# Designing a minibinder against a cysteine-rich CPCC domain protein

This site asks a binder to cover greasy and charged surface at once. The target, a cysteine-rich CPCC domain-containing protein from Hyphomonadaceae, presents a helix whose leucine, alanine and methionine side chains lie among acidic ones. Burying the nonpolar groups is favorable, but stripping water from a carboxylate is costly unless a polar partner takes its place.

Target sequence: MFKRSTCQCCRLPTLLSSDGFEPCTVCGWDDTRLEDGLTPETAREHLLQNGPANQTAETALSNPARMELIAYAMSVLNGHEKLDSALLESLLLADEMAQDF

Starting binder sequence: QSRAERALRILFALLIKMATGPYPAAKKAYYIERFRELIEDYRNKGELSPEEQEFIDALIELLEEIAKSQ

This is the structural model for those sequences.
Amino acid sequence: MFKRSTCQCCRLPTLLSSDGFEPCTVCGWDDTRLEDGLTPETAREHLLQNGPANQTAETALSNPARMELIAYAMSVLNGHEKLDSALLESLLLADEMAQDF
Amino acid sequence: QSRAERALRILFALLIKMATGPYPAAKKAYYIERFRELIEDYRNKGELSPEEQEFIDALIELLEEIAKSQ
Repeated sequence: MFKRSTCQCCRLPTLLSSDGFEPCTVCGWDDTRLEDGLTPETAREHLLQNGPANQTAETALSNPARMELIAYAMSVLNGHEKLDSALLESLLLADEMAQDF
Repeated sequence: QSRAERALRILFALLIKMATGPYPAAKKAYYIERFRELIEDYRNKGELSPEEQEFIDALIELLEEIAKSQ
């Protein structure tokens, strides 16, 4: 059973683990950031202003599944679309498969 | 409505990619189980249009045919 936990930063159900060490595939948050002095709230402010910190222009252009996942996630966070957990899960799977071979 | 159709169309494309792509057998088995769970969760939500229910039935049929061929 692949049950997802909610990321503290983006507040989307993106995590397969609840132990805090899995980086969120949308925003890149994990609990090791707390040891660096970051809070989820500060990281979320940056995410809303600048998009995901773990994405480069080159990576985005070469990975259409990644682009679609981030575009939907950001549209939800900005209030332009409602969260649909099935759609988000489908996009998360598409991104995962694109990274495998 | 349109989000549900989008999700189902994405799942269909992923099934085809998994079945035809150069994935190792272990990866195919992993994705088959991921797809099975997601499709079942989607079917069990109980808010599907007749068109969406037909599409889900087709996805399940396709998934099971792919699983048998692996």

The 70-residue binder has three helices and meets the target through the first two and the loop between them. Each variant is built on the running best, initially the starting design. All structures and binding effects here are computed, not measured.

## 1. Pro22Gly

The binder's Pro22 sits in the loop and has no steady target contact. Pro22Gly is predicted to be neutral for binding, relative to the running best. Glycine makes no contact either, and the binder's Pro24 leaves the target's Phe101. The loop seems to tolerate added flexibility.

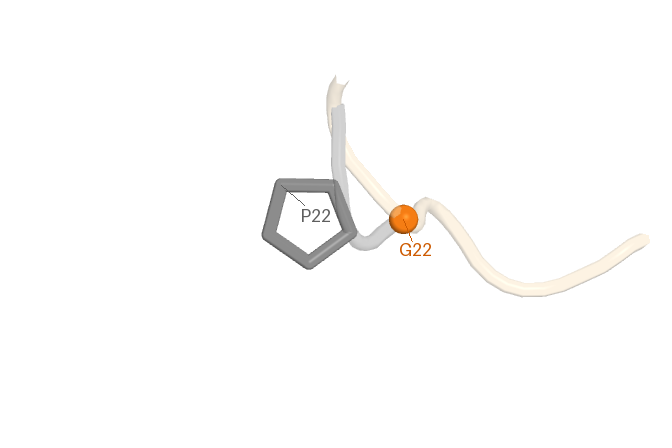
Pro22Gly, with no target residue near enough to draw; close-ups show the old side chain in gray, the new in orange and target residues in blue. In every panel, a dashed line is a polar contact in that particular model; a bond that most other predictions lack is treated as absent in the text.

## 2. Lys68Ala

The binder's Lys68, in helix 3, does not engage the target. The Lys68Ala variant is expected to bind on par with the running best. Alanine is equally uninvolved. Elsewhere, the salt bridge from the binder's Arg6 to the target's Glu68 disappears, apparently at little cost.

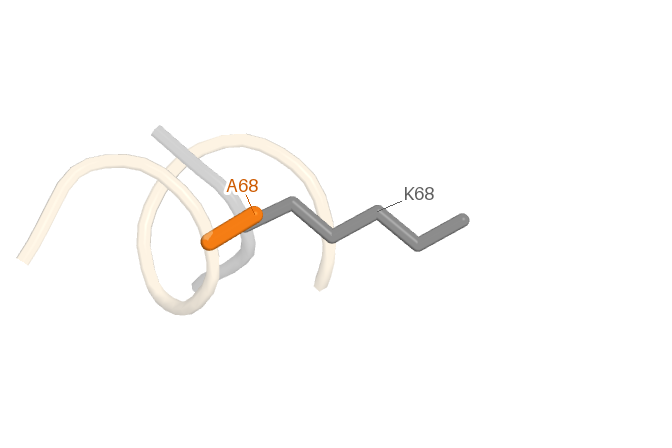
Lys68Ala, with no target residue close enough to show.

## 3. Arg3Lys

In helix 1, the binder's Arg3 rests against the target's Asp84 and Leu87. Predicted binding for Arg3Lys versus the running best is a tie. Lysine keeps the charge and the same partners, so arginine's guanidinium group is probably dispensable.

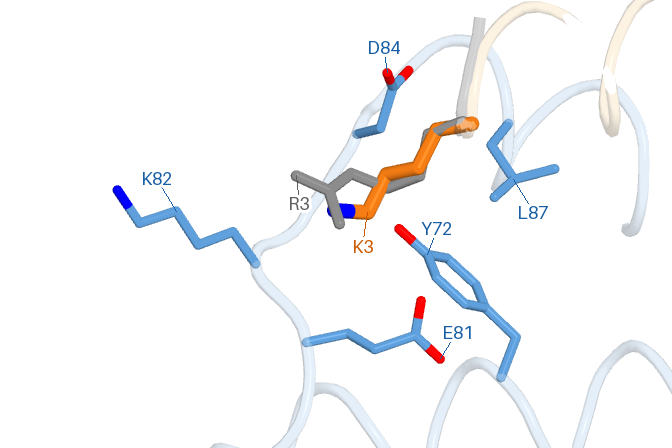
Arg3Lys beside the target's Glu81, Asp84 and Leu87.

## 4. Pro24Lys

The binder's loop residue Pro24 lies against the target's Phe101. Relative to the running best, Pro24Lys is likely neutral for predicted binding. Lysine gives up that contact, while the binder's Lys45 gains a salt bridge to the target's Asp84. As with Pro22Gly, the proline's contact with Phe101 appears expendable.

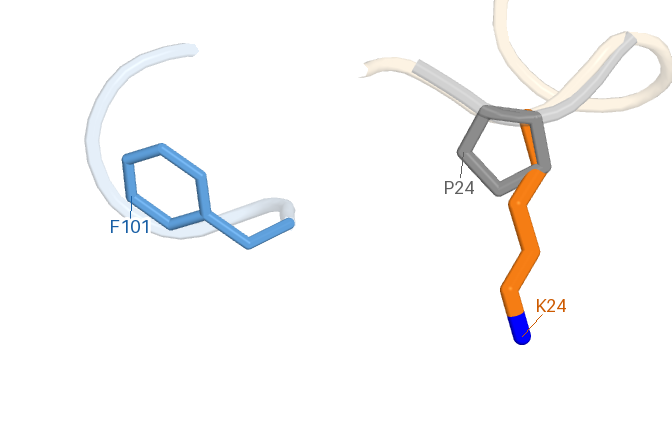
Pro24Lys and the target's Phe101.

## 5. Arg34Ile

The binder's Arg34, in helix 2, packs against the target's Phe2 and Leu93 and forms salt bridges with Glu89 and Glu96, although the target's like-charged Arg4 is close. The Arg34Ile variant is predicted to bind more weakly than the running best.

Isoleucine retains only Leu93, and the binder's Tyr30 and Tyr31 stop packing against the target's Glu96. Arginine probably suits this mixed surface because its hydrocarbon stem covers nonpolar groups while its tip pairs with the acids. A short, uncharged side chain cannot do both.

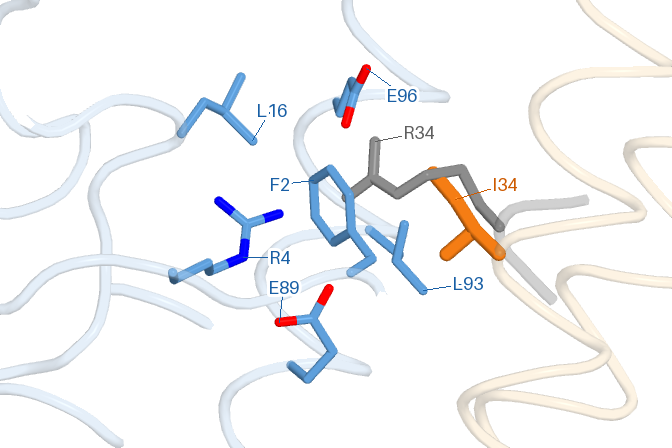
Arg34Ile among the target's Phe2, Arg4, Glu89, Leu93 and Glu96.

## 6. Phe35Met

The binder's Phe35, in helix 2, covers the target's Leu93 and Met97. Phe35Met and the running best tie in predicted binding. Methionine only grazes Leu93 and loses Met97. Other binder residues, including Leu14, already cover both in the running best, which may make the ring optional.

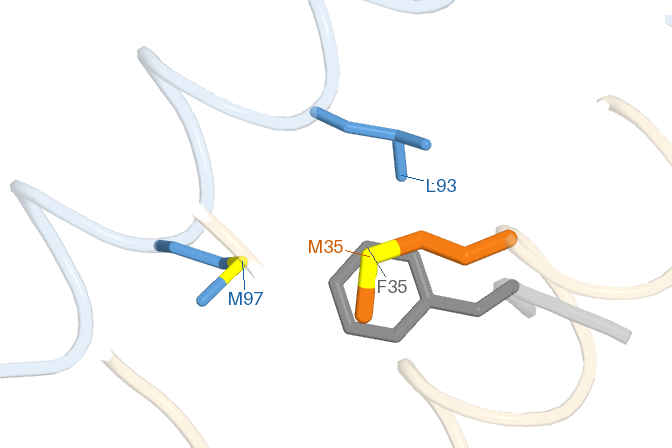
Phe35Met facing the target's Leu93 and Met97.

## 7. Tyr31Asn

The binder's Tyr31, in helix 2, lies against the target's Glu96 and Met97 and hydrogen-bonds to Asp100. Tyr31Asn is predicted to be detrimental to binding, relative to the running best. Asparagine just brushes Met97 and loses the other partners. It is probably too short to supply either tyrosine's packing surface or its reach to the acid.

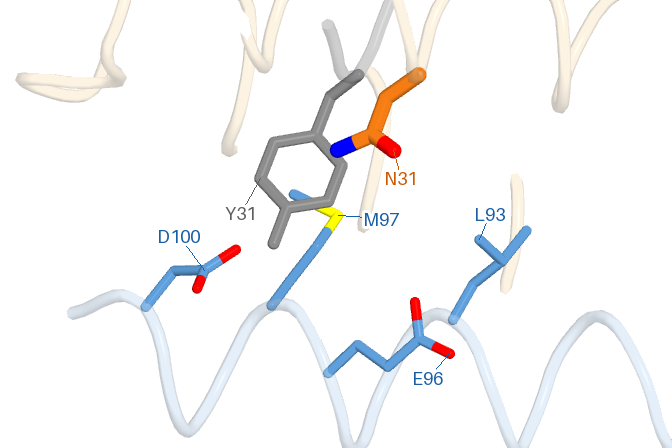
Tyr31Asn near the target's Leu93, Glu96, Met97 and Asp100.

## 8. Tyr31Arg

Arginine now replaces the binder's Tyr31, the partner of the target's Glu96, Met97 and Asp100. This variant is expected to show weaker binding than the running best.

Arginine keeps the packing and forms salt bridges with Glu96 and Asp100, so its own contacts do not explain the result. Together with Tyr31Asn, it suggests that the rigid aromatic ring matters. Salt bridges may not repay the cost of dehydrating and immobilizing a flexible, charged side chain here.

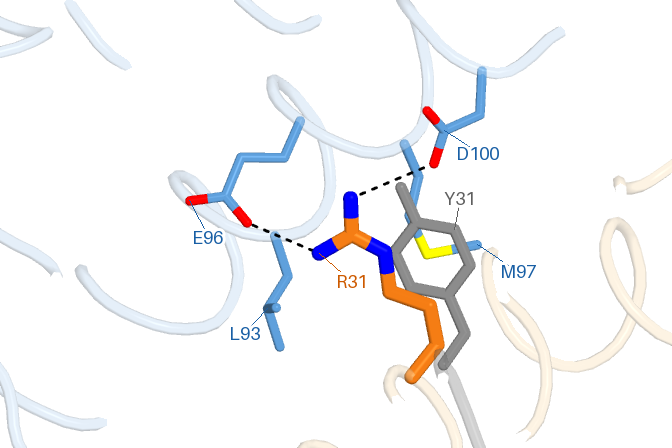
Tyr31Arg near the target's Leu93, Glu96, Met97 and Asp100.

## 9. Gly21Lys + Ile60Phe

Neither the binder's Gly21, in the loop, nor its Ile60, in helix 3, has a steady target contact. The predicted contest between Gly21Lys + Ile60Phe and the running best is a tie. Both new residues stay off the target. The hydrogen bond to the backbone of the target's Met97 passes from the binder's Tyr23 to Tyr31, plausibly an even trade.

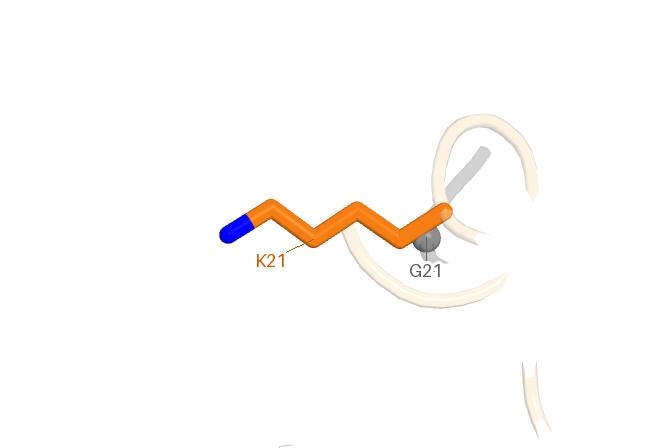
Gly21Lys, with no target residue within drawing range.

## 10. Glu37Leu

The binder's Glu37, in helix 2, touches the target's Met1 and Phe2 and hydrogen-bonds to their backbone. Glu37Leu is modelled as neutral for binding, compared with the running best. Leucine keeps only the packing against Phe2. Hydrogen bonds to a chain end, which is often mobile and well hydrated, may be worth little.

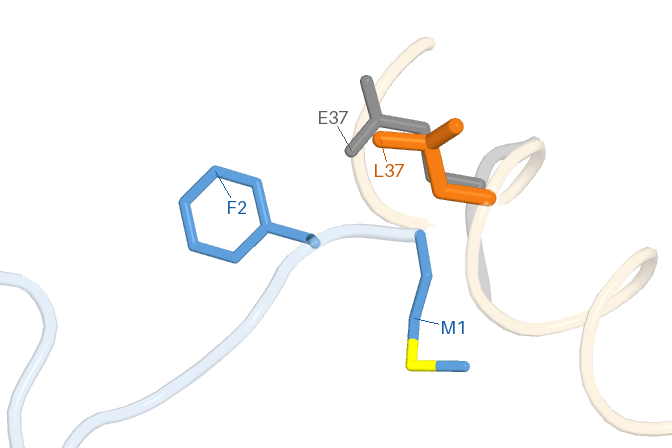
Glu37Leu beside the target's Met1 and Phe2.

## 11. Glu37Arg

Glu37Arg reverses the charge of the same binder residue, which contacts the target's Met1 and Phe2. The variant is expected to bind about as well as the running best. Arginine also packs only against Phe2. Acidic, nonpolar and basic residues fare alike, suggesting that charge matters little here.

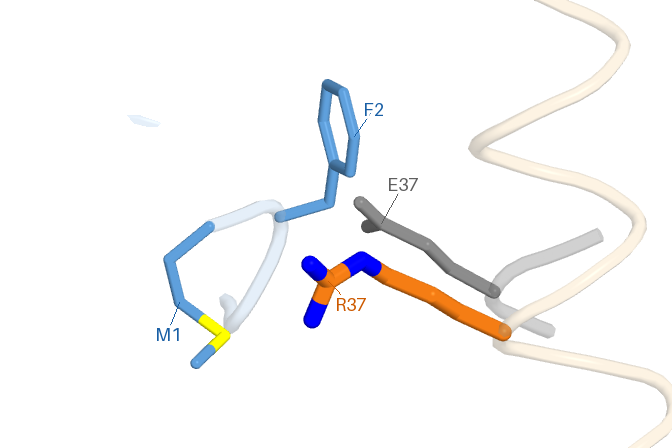
Glu37Arg beside the target's Met1 and Phe2.

## 12. Ala13Ser + Gly21Lys

The binder's Ala13, in helix 1, and Gly21, in the loop, both lack steady target contacts. Ala13Ser + Gly21Lys ties with the running best in predicted binding. Neither replacement engages the target. The binder's Tyr23 loses its hydrogen bond to the target's Met97 backbone, which suggests that this bond is not essential.

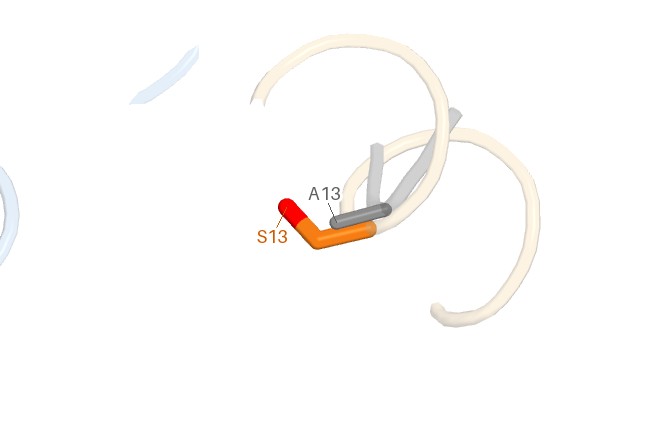
Ala13Ser, with no target residue near enough to appear.

## 13. Arg3Glu + Ala7Phe

In the binder's helix 1, Arg3 touches the target's Asp84 and Leu87, and Ala7 touches Leu87. Relative to the running best, Arg3Glu + Ala7Phe is likely neutral for predicted binding. Glutamate puts a negative charge near Asp84, while phenylalanine lies against the target's Ala86 and Ser90. Repulsion and new packing could cancel, or both could be minor; the pair cannot tell us which.

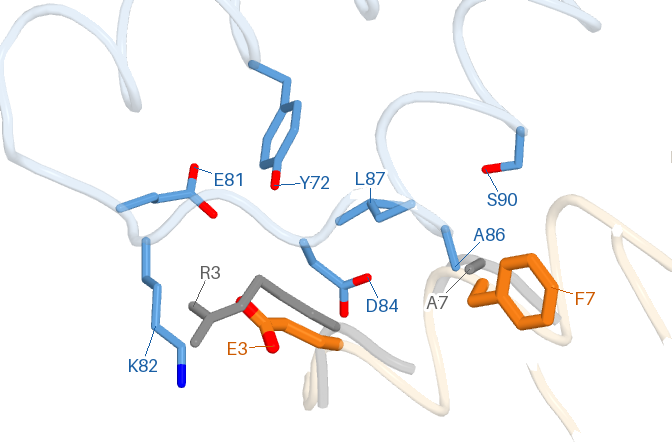
Arg3Glu + Ala7Phe near the target's Asp84, Ala86, Leu87 and Ser90.

## 14. Arg3Ala + Leu8Met

The binder's Arg3 contacts the target's Asp84 and Leu87, whereas Leu8, also in helix 1, has no steady target partner. The Arg3Ala + Leu8Met variant is predicted to show stronger binding than the running best, and it takes over that role.

Alanine keeps both contacts, and methionine makes none. The binder's Glu33 gains contact with the target's Phe2, but it does so in some neutral variants too. The contacts therefore leave the gain unexplained, and neither substitution can be credited alone.

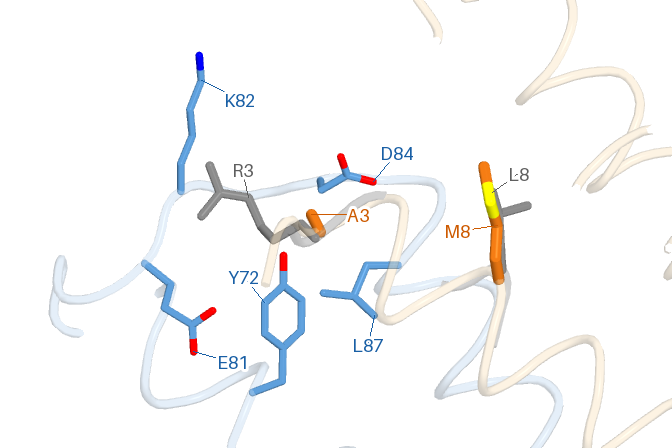
Arg3Ala + Leu8Met, with the target's Glu81, Asp84 and Leu87.

## 15. Ala3Gly + Leu14Phe

In helix 1 of the new running best, Ala3 touches the target's Asp84 and Leu87, and Leu14 sits against Leu93, Ala94 and Met97. In predicted binding, the running best holds a large advantage over Ala3Gly + Leu14Phe and stays in place.

Glycine scarcely reaches Leu87. Phenylalanine keeps Ala94 and Met97 but trades Leu93 for the target's Ala65 and Ala98, and the binder's Lys17 leaves Met97. The larger ring may fit poorly in the middle of the interface, and glycine may destabilize the helix. Either or both could be responsible.

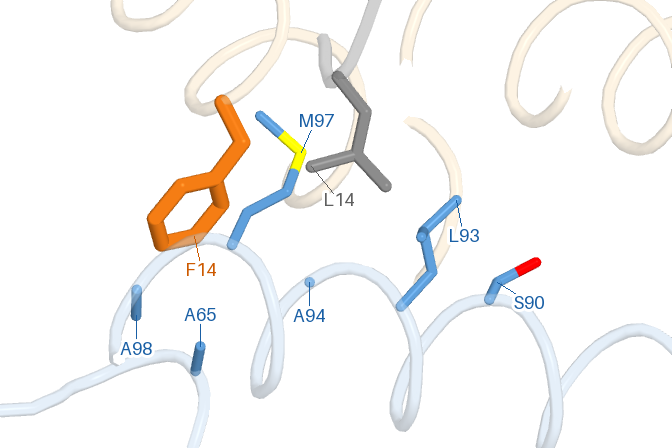
Leu14Phe among the target's Ala65, Leu93, Ala94, Met97 and Ala98.

## 16. Tyr42Leu

The binder's Tyr42, in helix 2, rests on the target's Ala86. Tyr42Leu is predicted to be beneficial for binding, relative to the running best, and is carried forward. Leucine keeps the Ala86 contact, and the binder's Tyr31 gains a hydrogen bond to the target's Glu96 backbone. A smaller, helix-favoring side chain may cover alanine adequately while letting helix 2 settle more closely.

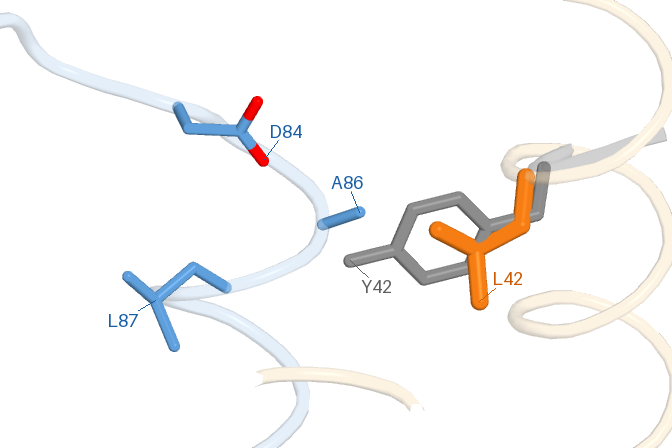
Tyr42Leu near the target's Asp84, Ala86 and Leu87.

## The resulting design

The best design overall carries Arg3Ala + Leu8Met + Tyr42Leu. It is predicted to bind far better than the starting design, and its interface is modelled with confidence.

Final binder sequence: QSAAERAMRILFALLIKMATGPYPAAKKAYYIERFRELIEDLRNKGELSPEEQEFIDALIELLEEIAKSQ

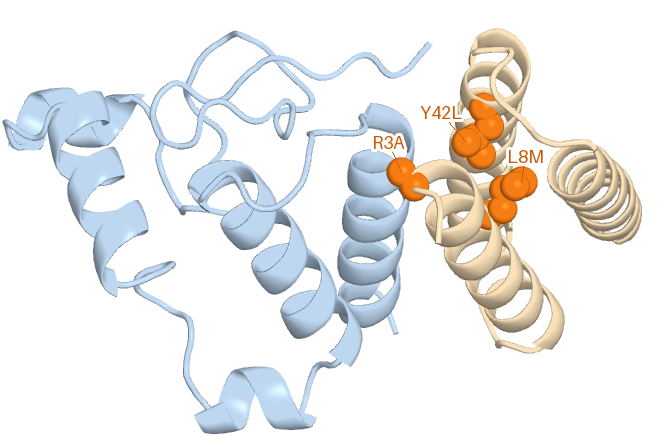
The final complex, with the target in pale blue, the binder in pale orange and side chains that differ from the start as orange spheres.

## What this target wants from a binder

The predictions favor a nonpolar center with well-placed polar partners for the surrounding acids. The binder's Ile10, Leu14, Met18 and Phe35 cover the target's nonpolar stretch from Leu91 to Met97, though methionine can stand in for Phe35, and Ile10 and Met18 are untested. The clearest preferences are arginine at binder position 34, pairing with the target's Glu89 and Glu96, and tyrosine at 31, covering Met97 while reaching Asp100.

Toward one end of the site, the predictions favor leucine over tyrosine at binder position 42, and alanine at 3 together with methionine at 8. Position 37 and the tested loop and helix 3 positions appear tolerant.

The changes they disfavor are isoleucine at binder position 34, asparagine or arginine at 31, and glycine at 3 combined with phenylalanine at 14. Even on this acidic surface, an added salt bridge does not guarantee better predicted binding.